The target was the ferric uptake regulation protein of Pseudomonadota.

Target sequence: MRMTDQRRVIARVLQDASDHPDVDELYRRASTVDSNISISTVYRTVKLFEDAGIIEKHEFRDGRARYEPIPDEHHDHLIDVTSGDVIEFRNARIEALQEEIARELGYRIVDHRLELYAVPIDPKDKT

Starting minibinder sequence: SAAEERRAEDEIEAEVGAFIRSPRTTPRQKRLARKGLMTYILGKLSERQMRELFRGLQTGSQAAQNAIEAFLKALQ

The two are predicted to dock like this:
């Protein structure tokens, strides 16, 4: 398979993902479509896409970078530490409080990252 | 040739990427450029179509942006 075709497979996997896959998950999904795709090709491709500004890299505490296409709107992340699932959220009250605190300290926020690490309140409701 | 296609892809990705990262590029231009570039990488745009789309975005024209947005939406 040509390298152009392998890039398309990886782009498709990223576009179709409803979660935040790491490189190992991207590789597993991409290799299902084209078994000749190596993990090194996946690493290089996500780096190129990140450098081109079409995907975002998240370095969560689990030590593996996760990827998503750059969203139109900002969102924060809640990581379920038991499953590794990543839940997107945005909350105006949190953002207003962040601005208030920064202003009281004499600063204007130019960017922020908020990551919540949590467990389900009732694991049986999450089957 | 495959080498020529690869070089063209690399050039397009680099040029569009610089445009997306530029502070002079408006948020709408960035969104349309990202969507266009992803559509190109997915094989849904030819090299010529991608270059024409990019040239239109670089003008900053509202009419061009409207046309590009409609075009990309139709390709979904």
């Amino acid at each position: 398979m040509r390298m152009t075709d392998q890039r398309r497979v990886i782009a498709r996997v990223l576009q179709d993902a409803s979660d935040h896959p790491d490189v190992d998950e991207l590789y597993r999904r991409a290799s299902t479509v084209d078994s000749n795709i190596s993990i090194s090709t996946v690493y290089r491709t996500v780096k190129l896409f990140e450098d081109a500004g079409i995907i975002e890299k998240h370095e969560f505490r689990d030590g593996r970078a996760r990827y998503e296409p750059i969203p139109d709107e900002h969102h924060d992340h809640l990581i379920d530490v038991t499953s590794g699932d990543v839940i997107e959220f945005r909350n105006a009250r949190i953002e207003a409080l962040q601005e208030e605190i920064a202003r009281e300290l004499g600063y204007r926020i130019v960017d922020h990252r908020l990551e919540l690490y949590a467990v389900p309140i009732d694991p049986k409701d999450k089957t | 040739s495959a080498a020529e296609e690869r070089r063209a892809e690399d050039e397009i990705e680099a040029e569009v990427g610089a445009f997306i990262r530029s502070p002079r590029t408006t948020p709408r231009q960035k969104r349309l450029a990202r969507k266009g570039l992803m559509t190109y990488i997915l094989g849904k745009l030819s090299e010529r179509q991608m270059r024409e789309l990019f040239r239109g975005l670089q003008t900053g024209s509202q009419a061009a942006q409207n046309a590009i947005e409609a075009f990309l939406k139709a390709l979904q």

All structures and binding outcomes described here were computed predictions, and none was measured experimentally.

Trial 1 made the substitution L42R in the binder's second helix, where the leucine lay against target A11 and R12. Introduced into the starting design, which served as the baseline, L42R produced a loss in predicted binding and was not kept. The variant could not be placed on the target with confidence. An arginine here probably gave up nonpolar packing while bringing a positive charge close to target R12.

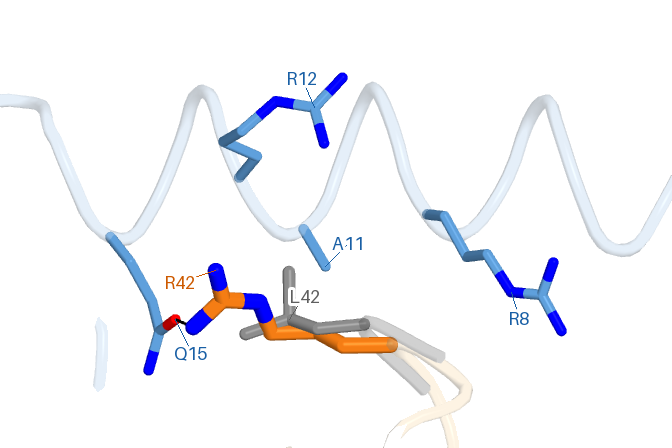
L42R, with the old side chain in gray, the new one in orange, and target R8, A11, R12 and Q15 in blue. Only one of the repeated predictions is pictured each time, with dashes for its possible hydrogen bonds; a bond that most other predictions lack is treated as absent in the text.

Trial 2 tested R6K in the binder's first helix, where the arginine only grazed target M3. In the prediction, the variant seemed to bind about as strongly as the baseline, which was retained. The lysine sat near the similarly charged target R7. Exchanging one long, positive side chain for another presumably left the local electrostatics much as they were.

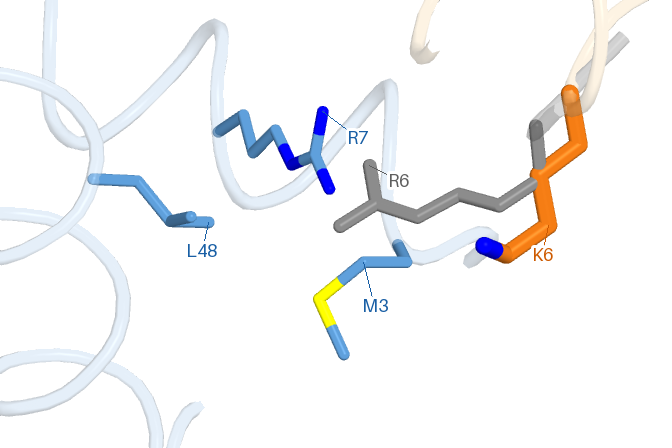
R6K, shown with target M3, R7 and L48.

Trial 3 replaced the same arginine, with its marginal contact to target M3, by aspartate. Bearing R6D, the binder was predicted to bind more strongly and became the baseline. D6 formed a hydrogen bond to target T4, and elsewhere binder M38 gained packing against target I54. A short, acidic side chain probably suited this site because it could accept a hydrogen bond and removed a positive charge from the vicinity of target R7.

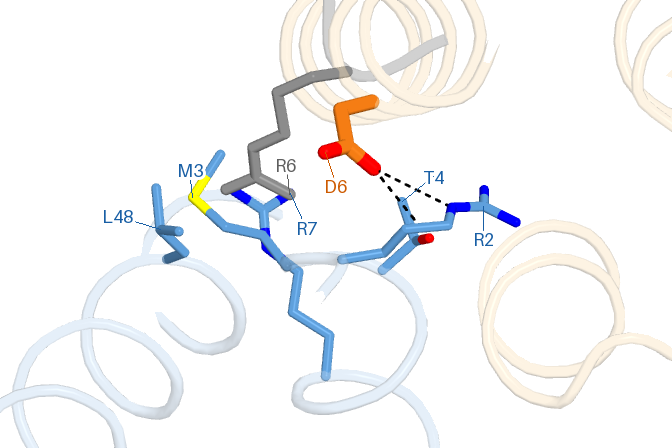
R6D, shown with target R2, M3, T4, R7 and L48.

Trial 4 introduced R34T in the second helix, where the arginine rested on the target loop residues G53, I54 and I70. The computed effect on binding was a reduction, and the baseline stood. No reliable bound arrangement emerged. Threonine was probably too short to cover the same surface, and its β-branched side chain is also less favorable in a helix.

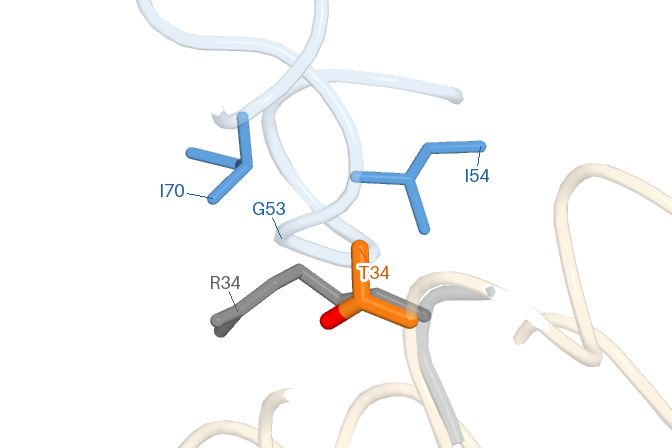
R34T, shown with target G53, I54 and I70.

Trial 5 made L42N at the leucine that contacted target A11 and R12. Swapping in asparagine left a far weaker predicted binder, which was set aside. Its position on the target was uncertain. A small polar amide was likely a poor partner for the methyl group of target A11 and the aliphatic stem of target R12.

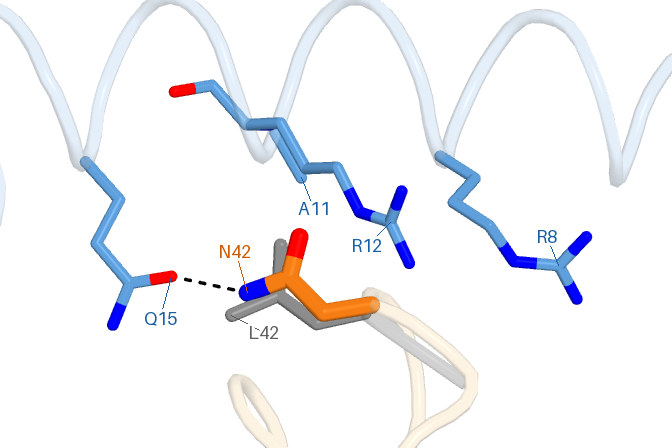
L42N, shown with target R8, A11, R12 and Q15.

Trial 6 tested L42F, again replacing the leucine beside target A11 and R12. Introduced into the baseline, it lowered predicted binding and was not carried forward. F42 kept those contacts and also reached target Q15. The neighboring binder residue I41 gained a backbone hydrogen bond to target R8 but lost its packing against target F49. The bulkier ring may have shifted the helix end, suggesting that shape mattered here as well as hydrophobicity.

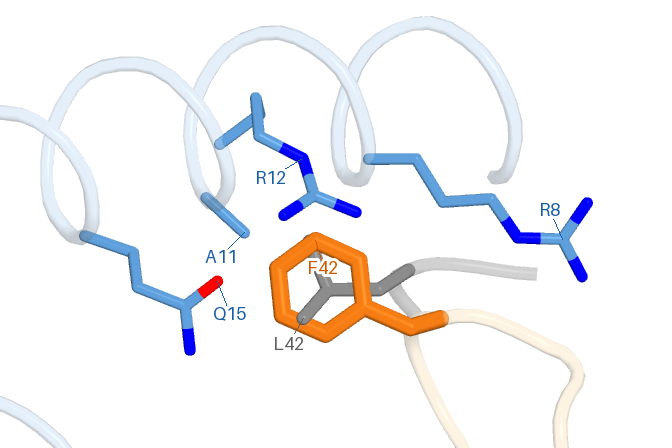
L42F, shown with target R8, A11, R12 and Q15.

Trial 7 made R34V at the arginine spanning target G53, I54 and I70. As modelled, the variant seemed to bind less strongly than the baseline and was dropped. It had no well-defined placement on the target. Valine resembles threonine in shape but lacks the hydroxyl, so the similar outcomes suggested that both missed something arginine supplied, such as reach or charge.

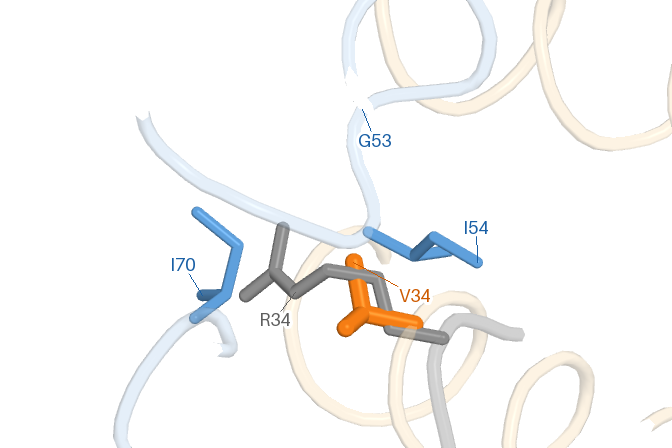
R34V, shown with target G53, I54 and I70.

Trial 8 shortened the side chain facing target A11 and R12 through L42A. With this substitution, the binder was predicted to bind less strongly, and the baseline was unchanged. A42 still touched both residues and made a backbone hydrogen bond to target R12, while binder M38 gained contacts with target A11, L14 and Q15. These additions apparently did not make up for the nonpolar surface that leucine had buried.

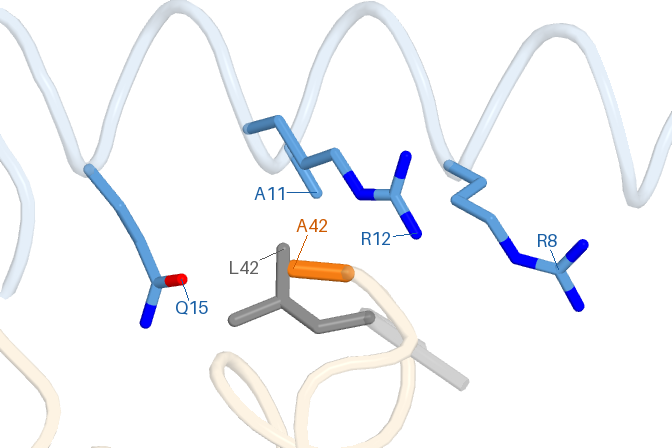
L42A, shown with target R8, A11, R12 and Q15.

Trial 9 introduced L37P within the second helix, where the leucine packed against target I54. Judged against the baseline, the effect on predicted binding was a large reduction, and leucine was retained. The modelled complex was too uncertain for contacts to be assigned. Proline lacks the backbone amide hydrogen needed inside a helix, so it probably distorted the segment carrying binder R34, I41 and L42, besides removing a hydrophobic contact.

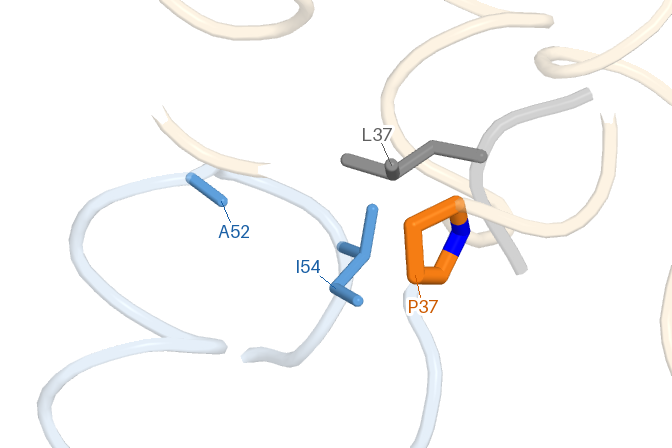
L37P, with the variant laid onto the earlier design's pose beside target A52 and I54.

Trial 10 tested M38E at the next position of that helix, where the methionine also lay against target I54. Swapping in glutamate made the design a much weaker binder in the prediction, and it was not kept. No dependable binding geometry was obtained. A likely cause was the cost of stripping water from a carboxylate next to a nonpolar patch of the target.

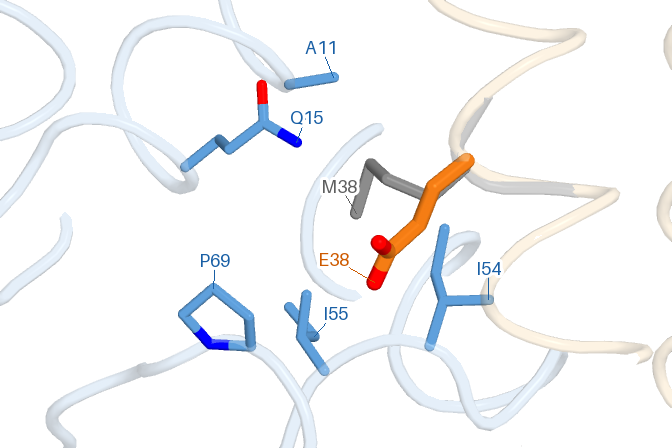
M38E, shown with target A11, Q15, I54, I55 and P69.

Trial 11 made R34L, replacing the arginine that covered target G53, I54 and I70. In the baseline, this substitution produced a large loss in computed binding and was rejected. The variant could not be reliably positioned. Because leucine favors helices, poor helix formation could not by itself explain the losses at this position. The length or the charged, hydrogen-bonding tip of arginine was a more plausible requirement.

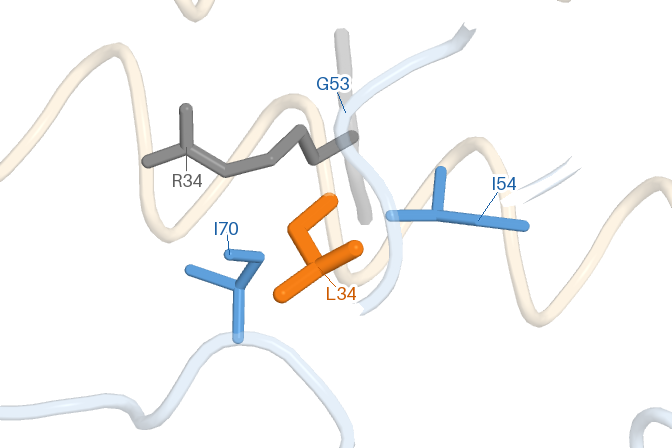
R34L, shown with target G53, I54 and I70.

Trial 12 introduced G43L in the loop after the second helix, where the glycine made only glancing contact with target R8. The variant appeared in the prediction to bind far less strongly than the baseline, which stayed in place. Its contacts could not be established. Glycine at a helix end often adopts backbone angles that are unfavorable for other residues, so leucine may have strained the turn or crowded the target.

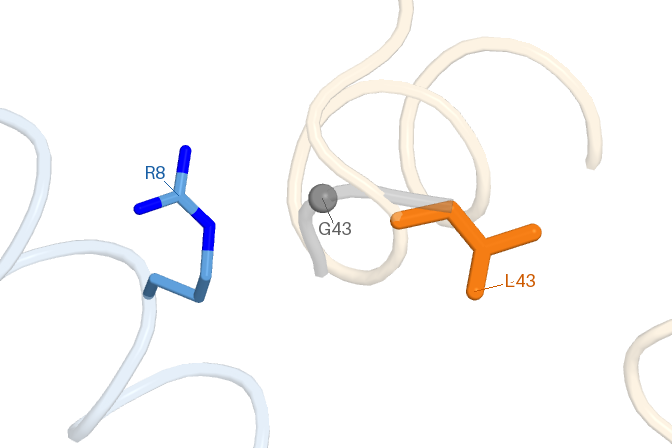
G43L, shown with target R8.

Trial 13 tested M38F at the methionine adjoining target I54. Bearing phenylalanine, the binder had essentially unchanged predicted affinity, and the baseline kept methionine. F38 retained the contact with target I54 and extended to target A11, Q15 and P69, without evident benefit. Together with M38E, this suggested that the position tolerated different nonpolar shapes much more readily than a negative charge.

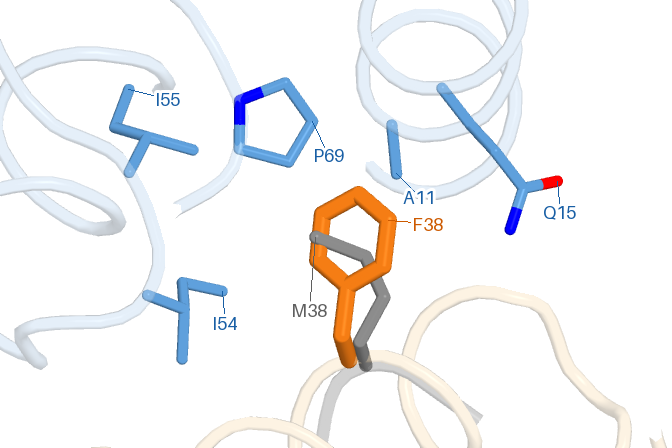
M38F, shown with target A11, Q15, I54, I55 and P69.

Trial 14 made G43Y at the loop glycine that brushed target R8. Its predicted effect was a reduction in binding relative to the baseline, so glycine stayed. Y43 lay along target R8 and formed hydrogen bonds to target D5 and R8, while binder D6 gained packing against target T4. These contacts did not explain the loss. They may have partly offset a backbone penalty for replacing glycine, which would fit the larger loss with leucine.

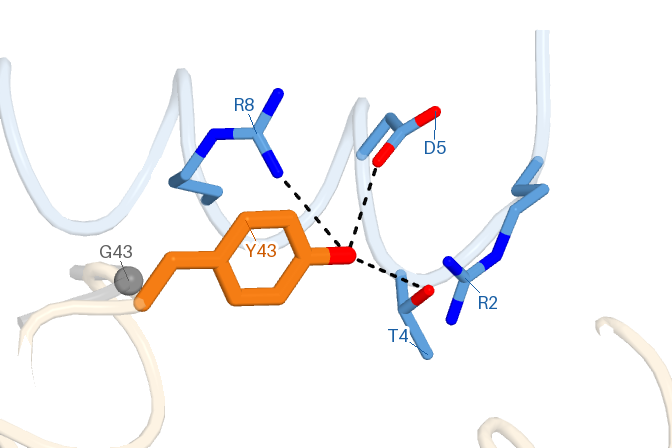
G43Y, shown with target R2, T4, D5 and R8.

Trial 15 introduced E13F in the first helix, where the glutamate formed a salt bridge with target R7. Swapping in phenylalanine gave a far stronger predicted binder, and this design, carrying R6D+E13F, became the baseline. F13 settled against L48, F49 and A52 on a target helix. Binder I41 gained contact with target A11, while binder M38 lost contact with target I54. Covering this hydrophobic patch with an aromatic ring was probably worth much more than the salt bridge it replaced.

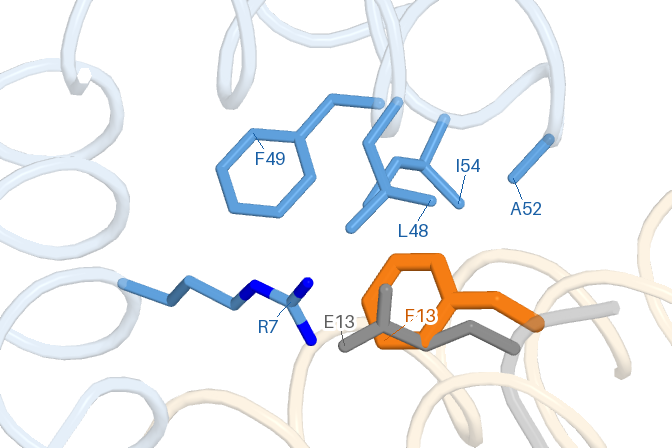
E13F, shown with target R7, L48, F49, A52 and I54.

Trial 16 tested R34Y, with the arginine still lying across target G53, I54 and I70. Introduced into the new baseline, it caused a large loss in predicted binding and was not adopted. Y34 touched the same target residues, so the contacts alone did not account for the result. As with the smaller replacements, the missing feature may have been arginine's flexible reach or its guanidinium group.

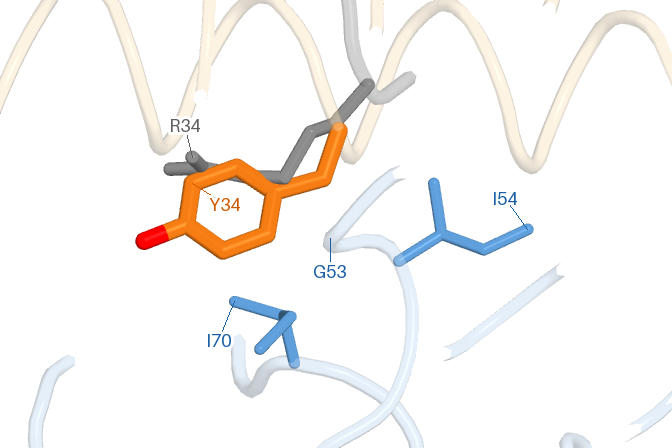
R34Y, shown with target G53, I54 and I70.

Trial 17 made R31P nearer the start of the second helix, where the arginine lightly touched target D72. The variant seemed, as modelled, to bind about as strongly as the baseline, and it was not carried forward. P31 remained in similarly marginal contact with target D72. The arginine probably contributed little, and proline may have been easier to accommodate early in the helix, at the edge of the interface, than at binder position 37.

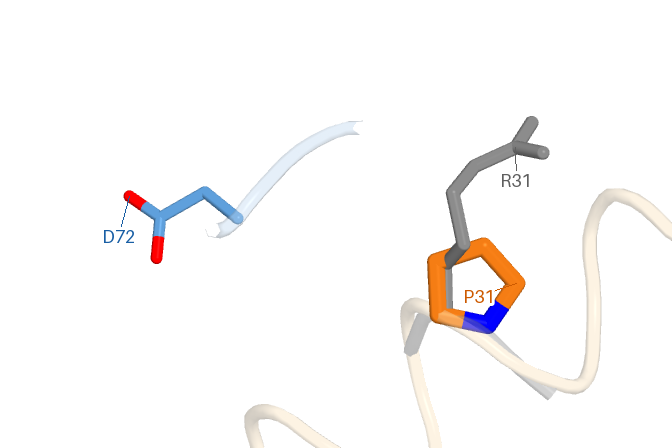
R31P, with the old binder laid onto the new pose beside target D72.

Trial 18 combined E9Q+R21N in the first helix. Binder E9 had packed against target T4 and formed a salt bridge with target R7, while binder R21 had donated a hydrogen bond to the backbone of target D51. Bearing both substitutions, the binder was predicted to bind more strongly and became the baseline. Q9 stayed against target T4 and hydrogen-bonded to target R7, and N21 preserved the bond to target D51. Elsewhere, binder D6 gained packing against target M3 and binder I20 against target G53. Binder R34 formed a hydrogen bond to the backbone of target G53, and binder I41 lost contact with target A11. The neutral amides may have let the helix seat more closely while keeping its polar partners, but neither substitution was tested alone and the gain could not be assigned to either.

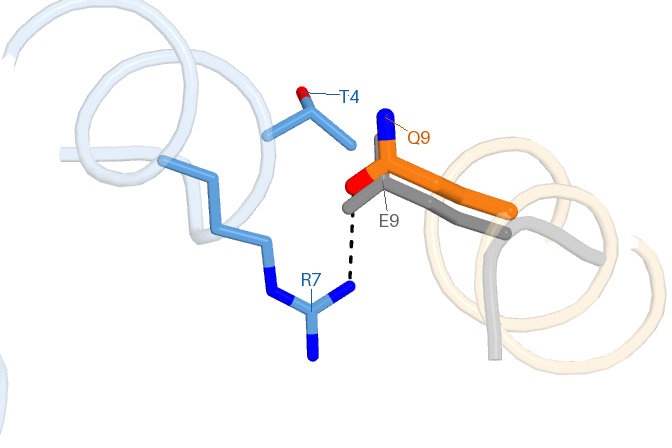
E9Q, shown with target T4 and R7.

Trial 19 introduced I41F near the end of the second helix, where the isoleucine rested against target F49. The effect on computed binding, judged against the baseline, was a large reduction, and isoleucine was retained. F41 still contacted target F49. Binder M38 regained contact with target I54, whereas binder D6 lost its packing against target M3. These modest changes did not readily explain the size of the loss, although the larger ring may have fitted poorly and displaced the helices.

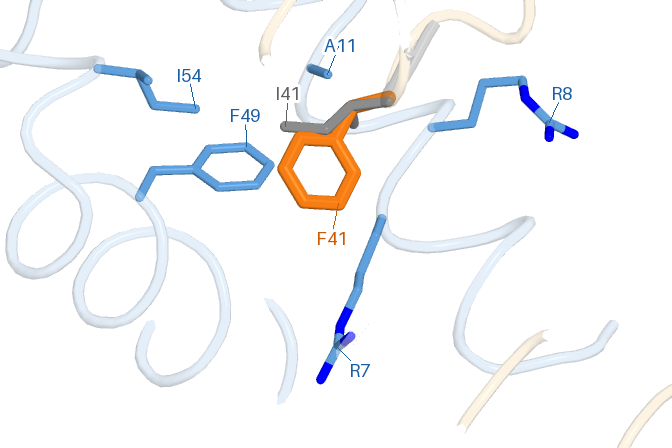
I41F, shown with target R7, R8, A11, F49 and I54.

The best design of the series was that of trial 18, carrying R6D+E9Q+E13F+R21N. It ranked far above the starting design in predicted binding, and its interface was modelled with confidence.

Final sequence: SAAEEDRAQDEIFAEVGAFINSPRTTPRQKRLARKGLMTYILGKLSERQMRELFRGLQTGSQAAQNAIEAFLKALQ

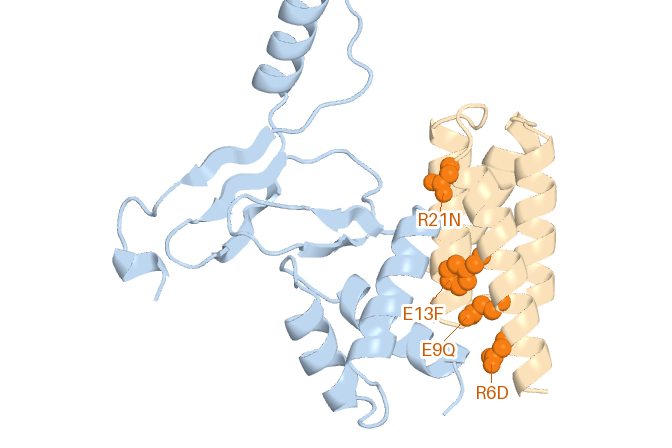
The whole final complex, with the target in pale blue, the binder in pale orange and the side chains that differ from the start as orange spheres.

Overall, the predictions favored a binder with a closely fitted hydrophobic center. An aromatic residue at binder position 13, covering target L48, F49 and A52, gave the largest gain. On the second helix, they favored medium-sized aliphatic side chains: L37 against target I54, I41 against target F49, and L42 against target A11 and R12. Binder position 38 accepted methionine or phenylalanine. At position 34, arginine was preferred to every alternative tried, and in the final design it lay on target I54 and I70 and hydrogen-bonded to the backbone of target G53.

Around this center, the predictions favored acidic or neutral polar groups facing the target's basic amino-terminal region. Aspartate was preferred to arginine or lysine at binder position 6, and the amides Q9 and N21 were favored as a pair, bonding to target R7 and the target D51 backbone, respectively. Binder E5, D10 and K35 formed salt bridges with target R2, R7 and D72, in that order, although their contributions were not tested. The changes to avoid, according to the predictions, were proline at binder position 37, a negative charge at 38, aromatic bulk at 41 or 42, a small, polar or positive residue at 42, and a large side chain in place of the loop glycine at 43.